Designing a minibinder against a diamine N-acetyltransferase

The target is a diamine N-acetyltransferase from Bacillota, or possibly one domain of it.

Target sequence: MMLRSLKNEDAPFMLEWMHDESVVHNLHKNFASFTIEDCYRFIDFSTKEQGKDIHFAIVRDDGSDEYLGTISLKNIDRETKSAEFGITIRKSAMGTGCSQEAMEELLSKVIKENGITRVYWCVDTKNVRALKFYDKNGYSRICITDVEDIYSLVLSSGQYNRDEIDSYVWYLYDIDSGNL

The starting binder has 76 residues: MLEELSEEEALRIAREKAKEFDADELVKSEVFREGDLTVYVFEFRPKDASPDFRVRFAIVYKNGKLVNIKYSPAFG

Computed backbone of the complex, before any changes:
Amino acid sequence: MMLRSLKNEDAPFMLEWMHDESVVHNLHKNFASFTIEDCYRFIDFSTKEQGKDIHFAIVRDDGSDEYLGTISLKNIDRETKSAEFGITIRKSAMGTGCSQEAMEELLSKVIKENGITRVYWCVDTKNVRALKFYDKNGYSRICITDVEDIYSLVLSSGQYNRDEIDSYVWYLYDIDSGNL
Amino acid sequence: MLEELSEEEALRIAREKAKEFDADELVKSEVFREGDLTVYVFEFRPKDASPDFRVRFAIVYKNGKLVNIKYSPAFG
């Protein structure tokens, strides 16, 4: 597994998972109207807005360059050294361990290169597969309101209302914890 | 009021930056307040984009002072 910048050749496969109900049904995002042109807009945004959000393609490193999914750091805050994590994998890549490999590379390399020490994310309670994945791999659930500076970042992201924040399961990876 | 001036300032900032993405159609405007934090949220739709593709801005004030400008792709 390796991470690289998104490129336009990824767009058909991004659109594939965006329109795959088995991938997106627990994501609180609407991709049904998306076209390949919207994927090109996203890719263009992610490659030209360096230092804002960071988005990578997860790819096979066997010479095929096969796109398997997207992994991201969002809402990056330099003062608290914190960012929100996101990952989406094509159905054909599920159950292969590529999600854990990609996440480990992000957390062991990418966050250090960007001065990030804490990474948080949320999971819908109905997304049992994702909850089991994170729990099984030793990531810690948190009460988001107890981590006041991250809670402030979530509120100020503009991405969530209070009801949404309260409805999710929240995780935190802290590089200084040493065992994640 | 200072809040009215802040909203006008926040929208001007977001709209000017949204031009870089050819996204001049304002499709969402919200404000969140928590303690001394005020966050103006604006979403603009790029020309010819699908209905759900947005560029989202969060213009963040703390104690009436602009402290952060965030923007990213967003999905309706």

The site has two sides. One surrounds the target's F31, F34, F42 and F45, bordered by its charged D38, R41 and E49. The other runs through the target's helix and loop from E148 to R162. Nothing here rests on measurement: all structures and effects are predicted.

Each variant is built on, and compared with, the best design so far, called the incumbent. Edits are always to the binder, and residues belong to the binder unless labelled as the target's.

The first variant combines A49->D, F53->L and F75->L, and its predicted engagement with the target fades sharply. It cannot be placed on the target with confidence. In the incumbent, loop residue A49 rests against target R41, F53 on strand 3 contacts target F34, D38, R41 and F42, and F75 on strand 4 contacts target K29, F31, F34 and F42. Shrinking both rings may leave this aromatic patch underfilled, though no single edit can be blamed.

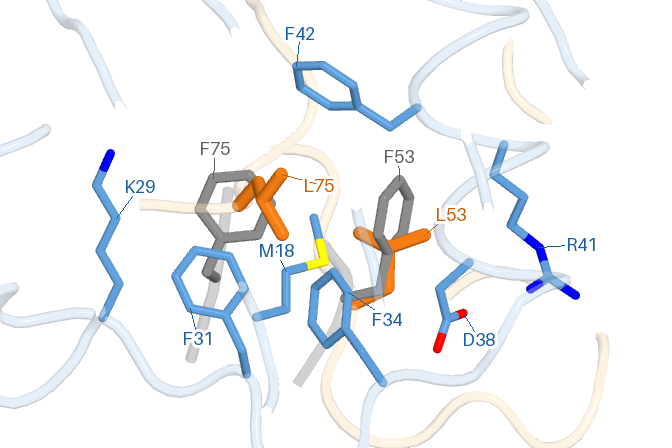
F75->L and F53->L are laid onto the earlier pose near target F31, F34 and F42, with old side chains gray, new ones orange and target residues blue. The close-ups each come from a single predicted structure, whose polar contacts are dashed; the description keeps to bonds found in a majority of the models.

With D24->T and L37->M, we'd expect binding on par with the incumbent's. Loop position 24 has no lasting contact either way. On strand 2, L37 only grazes the target, whereas the longer methionine settles against target L155 and S156, to no evident benefit.

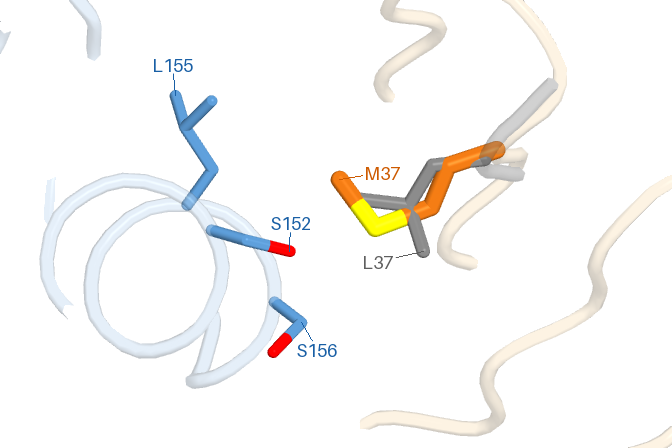
L37->M is shown beside target S152, L155 and S156.

The combination of F21->L, A49->W and N68->Q seems unfavorable to predicted binding. F21, on helix 1, lies against target F45 and E49, but leucine scarcely reaches target F45. Tryptophan extends position 49 from target R41 onto target E37 and D38, while Q68 on strand 4 newly brushes target D77. The lost ring or the added bulk could be responsible.

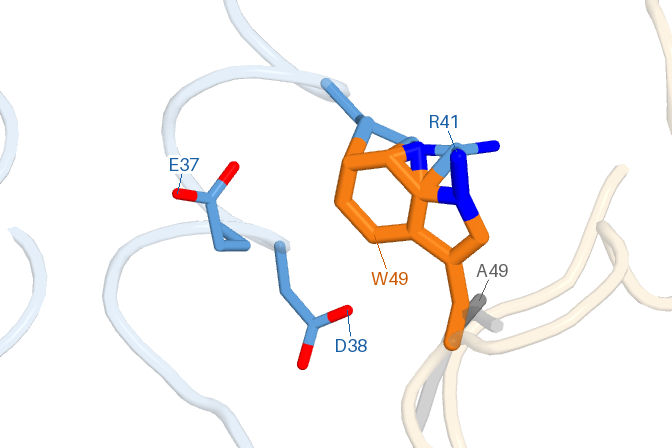
A49->W is shown with target E37, D38 and R41.

With V41->I and P73->I, modelled engagement likely remains steady. Position 41, on strand 2, still covers target G158, and position 73, on strand 4, still meets target F42 and F45. Both edits preserve nonpolar contact, which may be all these positions require.

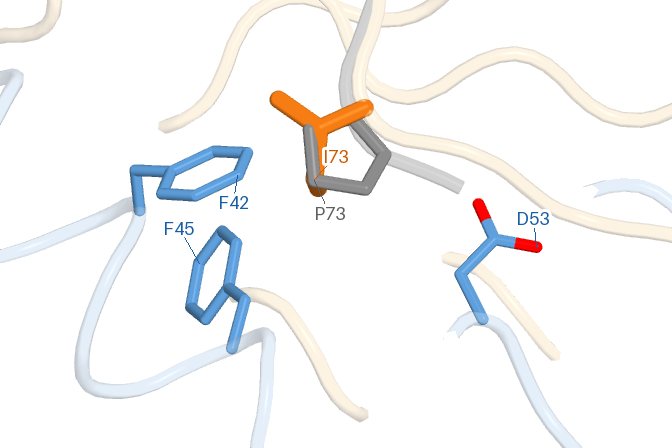
P73->I is shown against target F42 and F45.

For A58->S with K70->E, we'd expect weaker binding than the incumbent's. Position 58, on strand 3, remains at the fringe of target S156 to G158. K70, on strand 4, hydrogen bonds to target N75 and S156, and glutamate loses those bonds. Y71 also leaves target F45 and K52. Replacing lysine's long, donating side chain with an acceptor is the likelier cause, although it is not isolated.

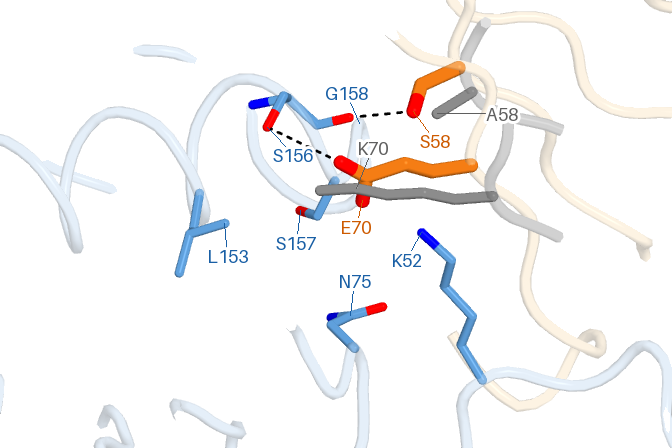
K70->E and A58->S are shown near target N75, S156 and S157.

The pair E34->D and L37->E appears unfavorable to computed binding. On strand 1, aspartate keeps E34's salt bridge to target R162 but gives up its packing on target L155. Glutamate at 37 also loses leucine's faint contact with that residue. Plausibly, the target's leucine prefers nonpolar cover to nearby acids.

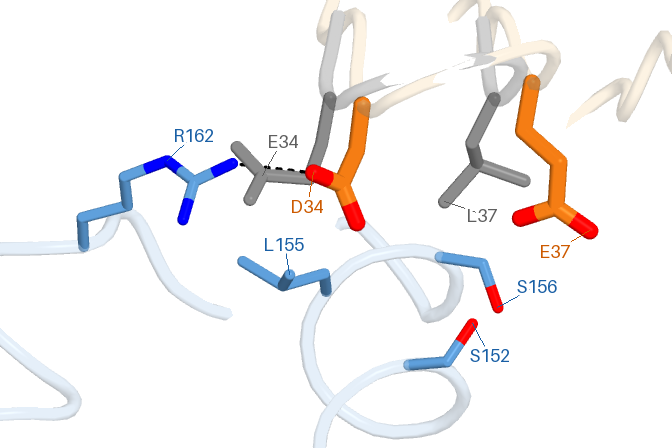
E34->D and L37->E are shown around target L155 and R162.

With P46->F and N68->E, predicted engagement intensifies, and this variant becomes the incumbent. Loop residue P46 hardly reaches target R41, whereas phenylalanine rests on it, and aromatic rings generally pair well with arginine. Position 68, previously out of contact, now puts a negative charge near target D77, which does not explain a gain. Elsewhere, L37 settles on target L155 and a repulsion between E20 and target E49 disappears, so the benefit may be indirect.

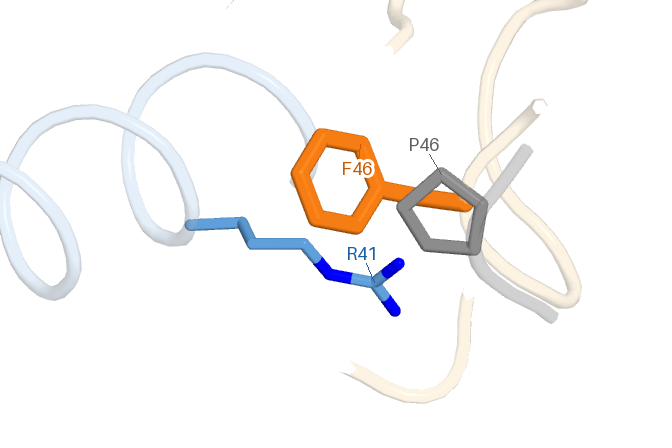
P46->F is shown next to target R41.

For F32->I, E34->H and Y71->R together, we'd expect stronger binding than the incumbent's, and all three are carried forward. On strand 1, position 32 shifts from target N161 to target L155. H34 gives up the salt bridge to target R162, but hydrogen bonds to target E148 and lies against target Y151 and L155. On strand 4, Y71 has only glancing contacts by this stage, while arginine lies along target F45 and forms a salt bridge with target E49. Better cover of the target's helix and the new charge pair are both plausible contributors.

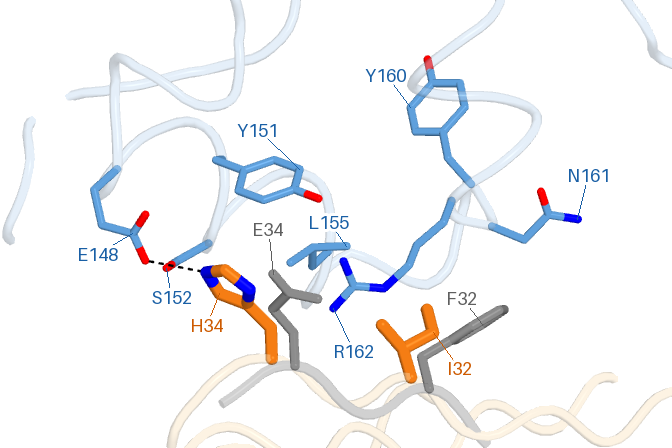
E34->H and F32->I are shown with target E148, Y151, L155 and R162.

The set K62->R, R71->Y and G76->V seems inconsequential for predicted binding. Position 62, on strand 3, stays out of contact, and terminal V76 turns a light touch on target N30 into a backbone hydrogen bond. Tyrosine keeps the contact with target F45, adds target K52, and exchanges the salt bridge to target E49 for a hydrogen bond. This suggests that the previous gain owes more to strand 1, unless valine is compensating here.

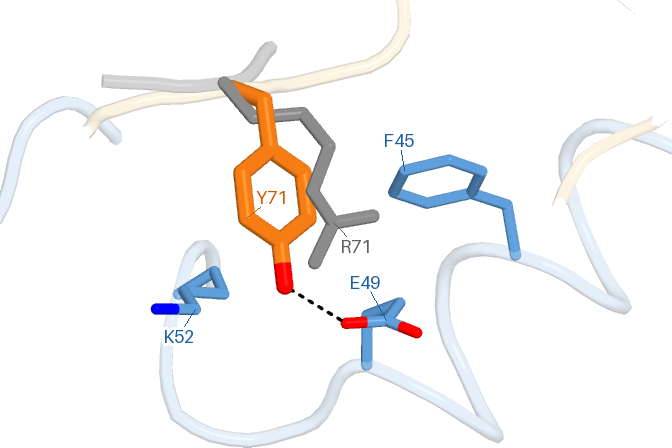
R71->Y is shown among target F45, E49 and K52.

With E30->N and S72->A, computed engagement likely holds steady. Position 30, on strand 1, loses a slight contact with target N161. Position 72, on strand 4, goes from brushing target S157 to brushing target F45 and D53. Both look peripheral.

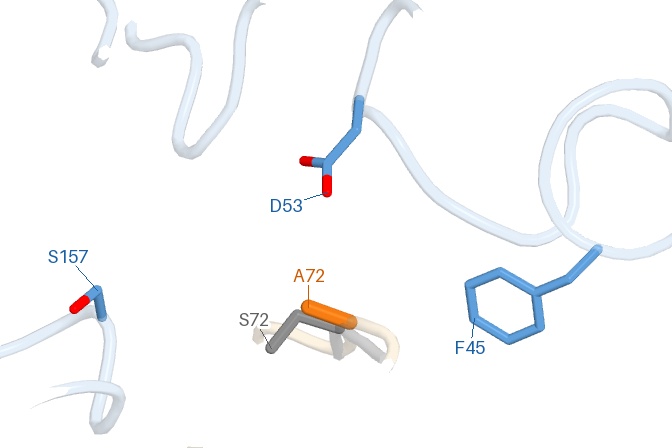
S72->A is shown near target F45, D53 and S157.

For F46->Q with R56->L, we'd expect binding comparable to the incumbent's. Glutamine largely lets go of target R41, although A49 now leans on it. On strand 3, leucine keeps R56's packing on target G158 and Q159 without its hydrogen bond to the target backbone. Neither that bond nor the ring at 46 appears essential, which cautions against crediting F46 alone for the earlier gain.

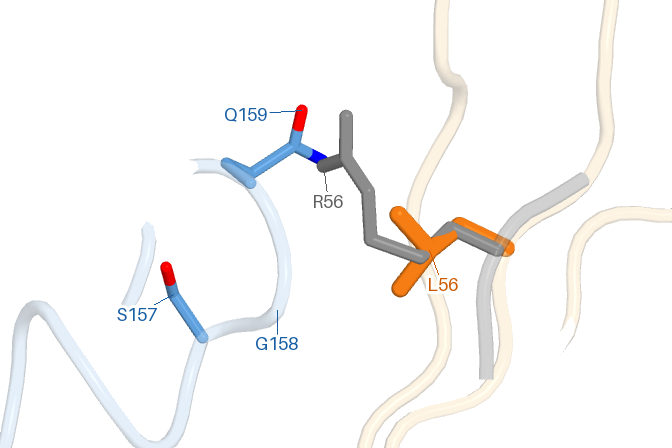
R56->L is shown beside target G158 and Q159.

Together, A49->P and V60->Q look unfavorable to modelled binding. Position 49 goes from skimming target D38 and R41 to resting on target E37, and neighboring S50 loses its hold on target S33 and F34. On strand 3, Q60 keeps valine's contact with target S156 and adds a hydrogen bond to its backbone. Proline may distort the loop, or glutamine may pay more to shed water than its new bond returns.

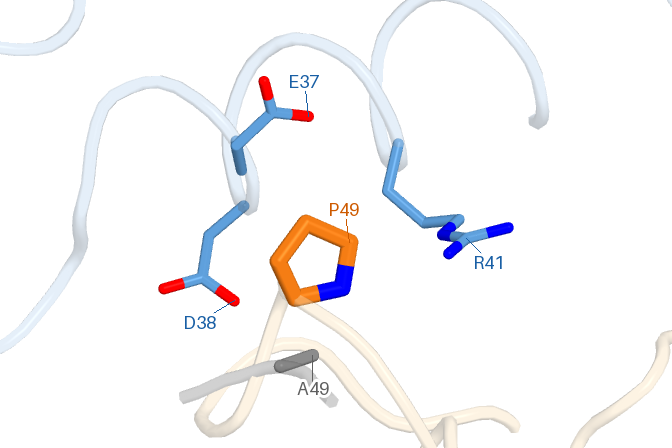
A49->P is shown with target E37, D38 and R41.

With K62->R and P73->M, predicted engagement is about unchanged. Position 62, previously free, now hydrogen bonds to target S152, and methionine takes over proline's contacts with target F42 and F45. An added hydrogen bond evidently need not improve a design.

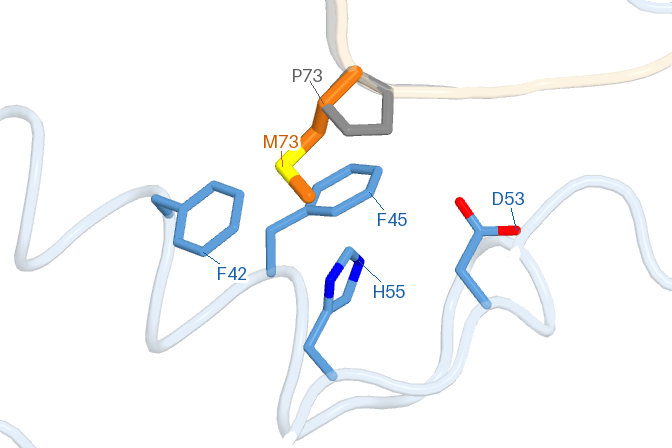
P73->M is shown against target F42 and F45.

For F53->L with P73->M, we'd expect binding level with the incumbent's. Leucine keeps target F34, D38 and R41 but loses target F42, which M73 and F75 still cover. Since F53->L is tolerated here, the first variant's collapse more likely involves F75->L, A49->D or the combination, though the background has changed.

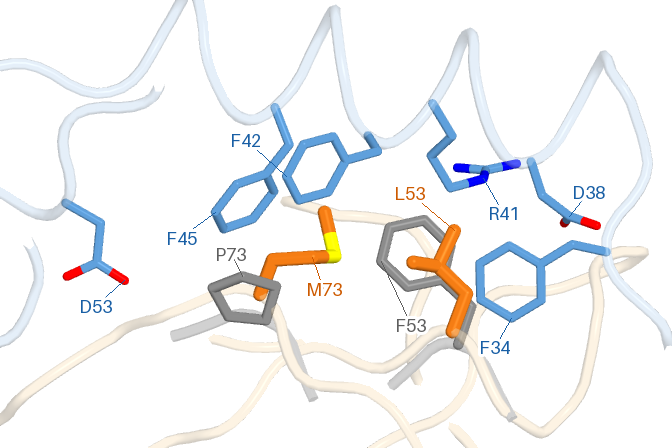
F53->L and P73->M are shown with target F34, R41, F42 and F45.

The pair A49->T and D52->A seems to matter little for predicted binding. Threonine firms up the light contact with target R41. In the same loop, alanine loses D52's hydrogen bonds to target N30 and S33 but nestles against target S33 and F34. Packing may be offsetting the lost polar contacts.

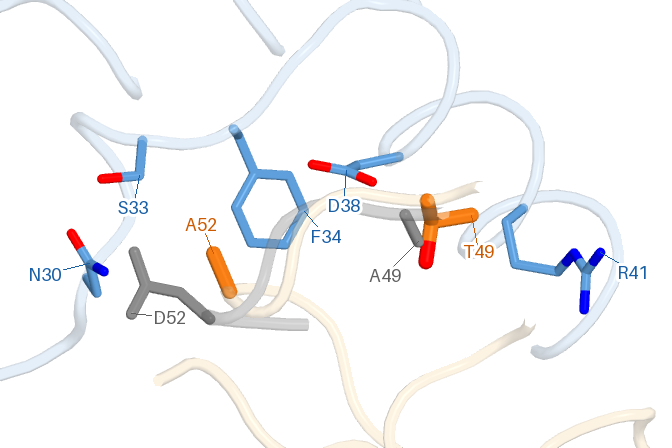
D52->A and A49->T are shown near target N30, S33, F34 and R41.

The best design overall carries F32->I, E34->H, P46->F, N68->E and Y71->R. It is predicted to bind better than the start, with a confidently modelled interface.

Final sequence: MLEELSEEEALRIAREKAKEFDADELVKSEVIRHGDLTVYVFEFRFKDASPDFRVRFAIVYKNGKLVEIKRSPAFG

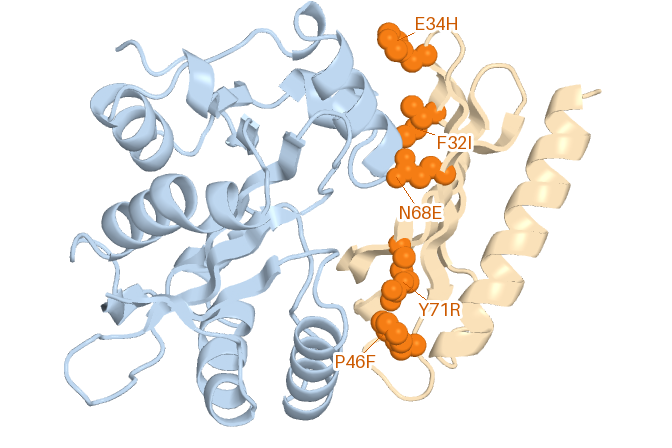
The final complex is shown with the target pale blue, the binder pale orange and the changed side chains as orange spheres.

The predictions favor nonpolar cover of the target's aromatic patch, with phenylalanine kept at binder positions 21 and 75, phenylalanine or leucine at 53, and proline, isoleucine or methionine at 73. On the other side, they favor I32 and H34 over target L155, V60 against target S156, and K70 donating hydrogen bonds to target N75 and S156. Position 71 can be arginine or tyrosine, either able to lie on target F45 and bond to target E49, while positions 46, 52 and 56 look more forgiving.

Because edits come in groups, the warnings are tentative. The predictions disfavor acids at 37 and 70, a shorter acid at 34, glutamine at 60, and shrinking the rings at 21 or 75. At 49 they favor alanine or threonine over aspartate, tryptophan or proline.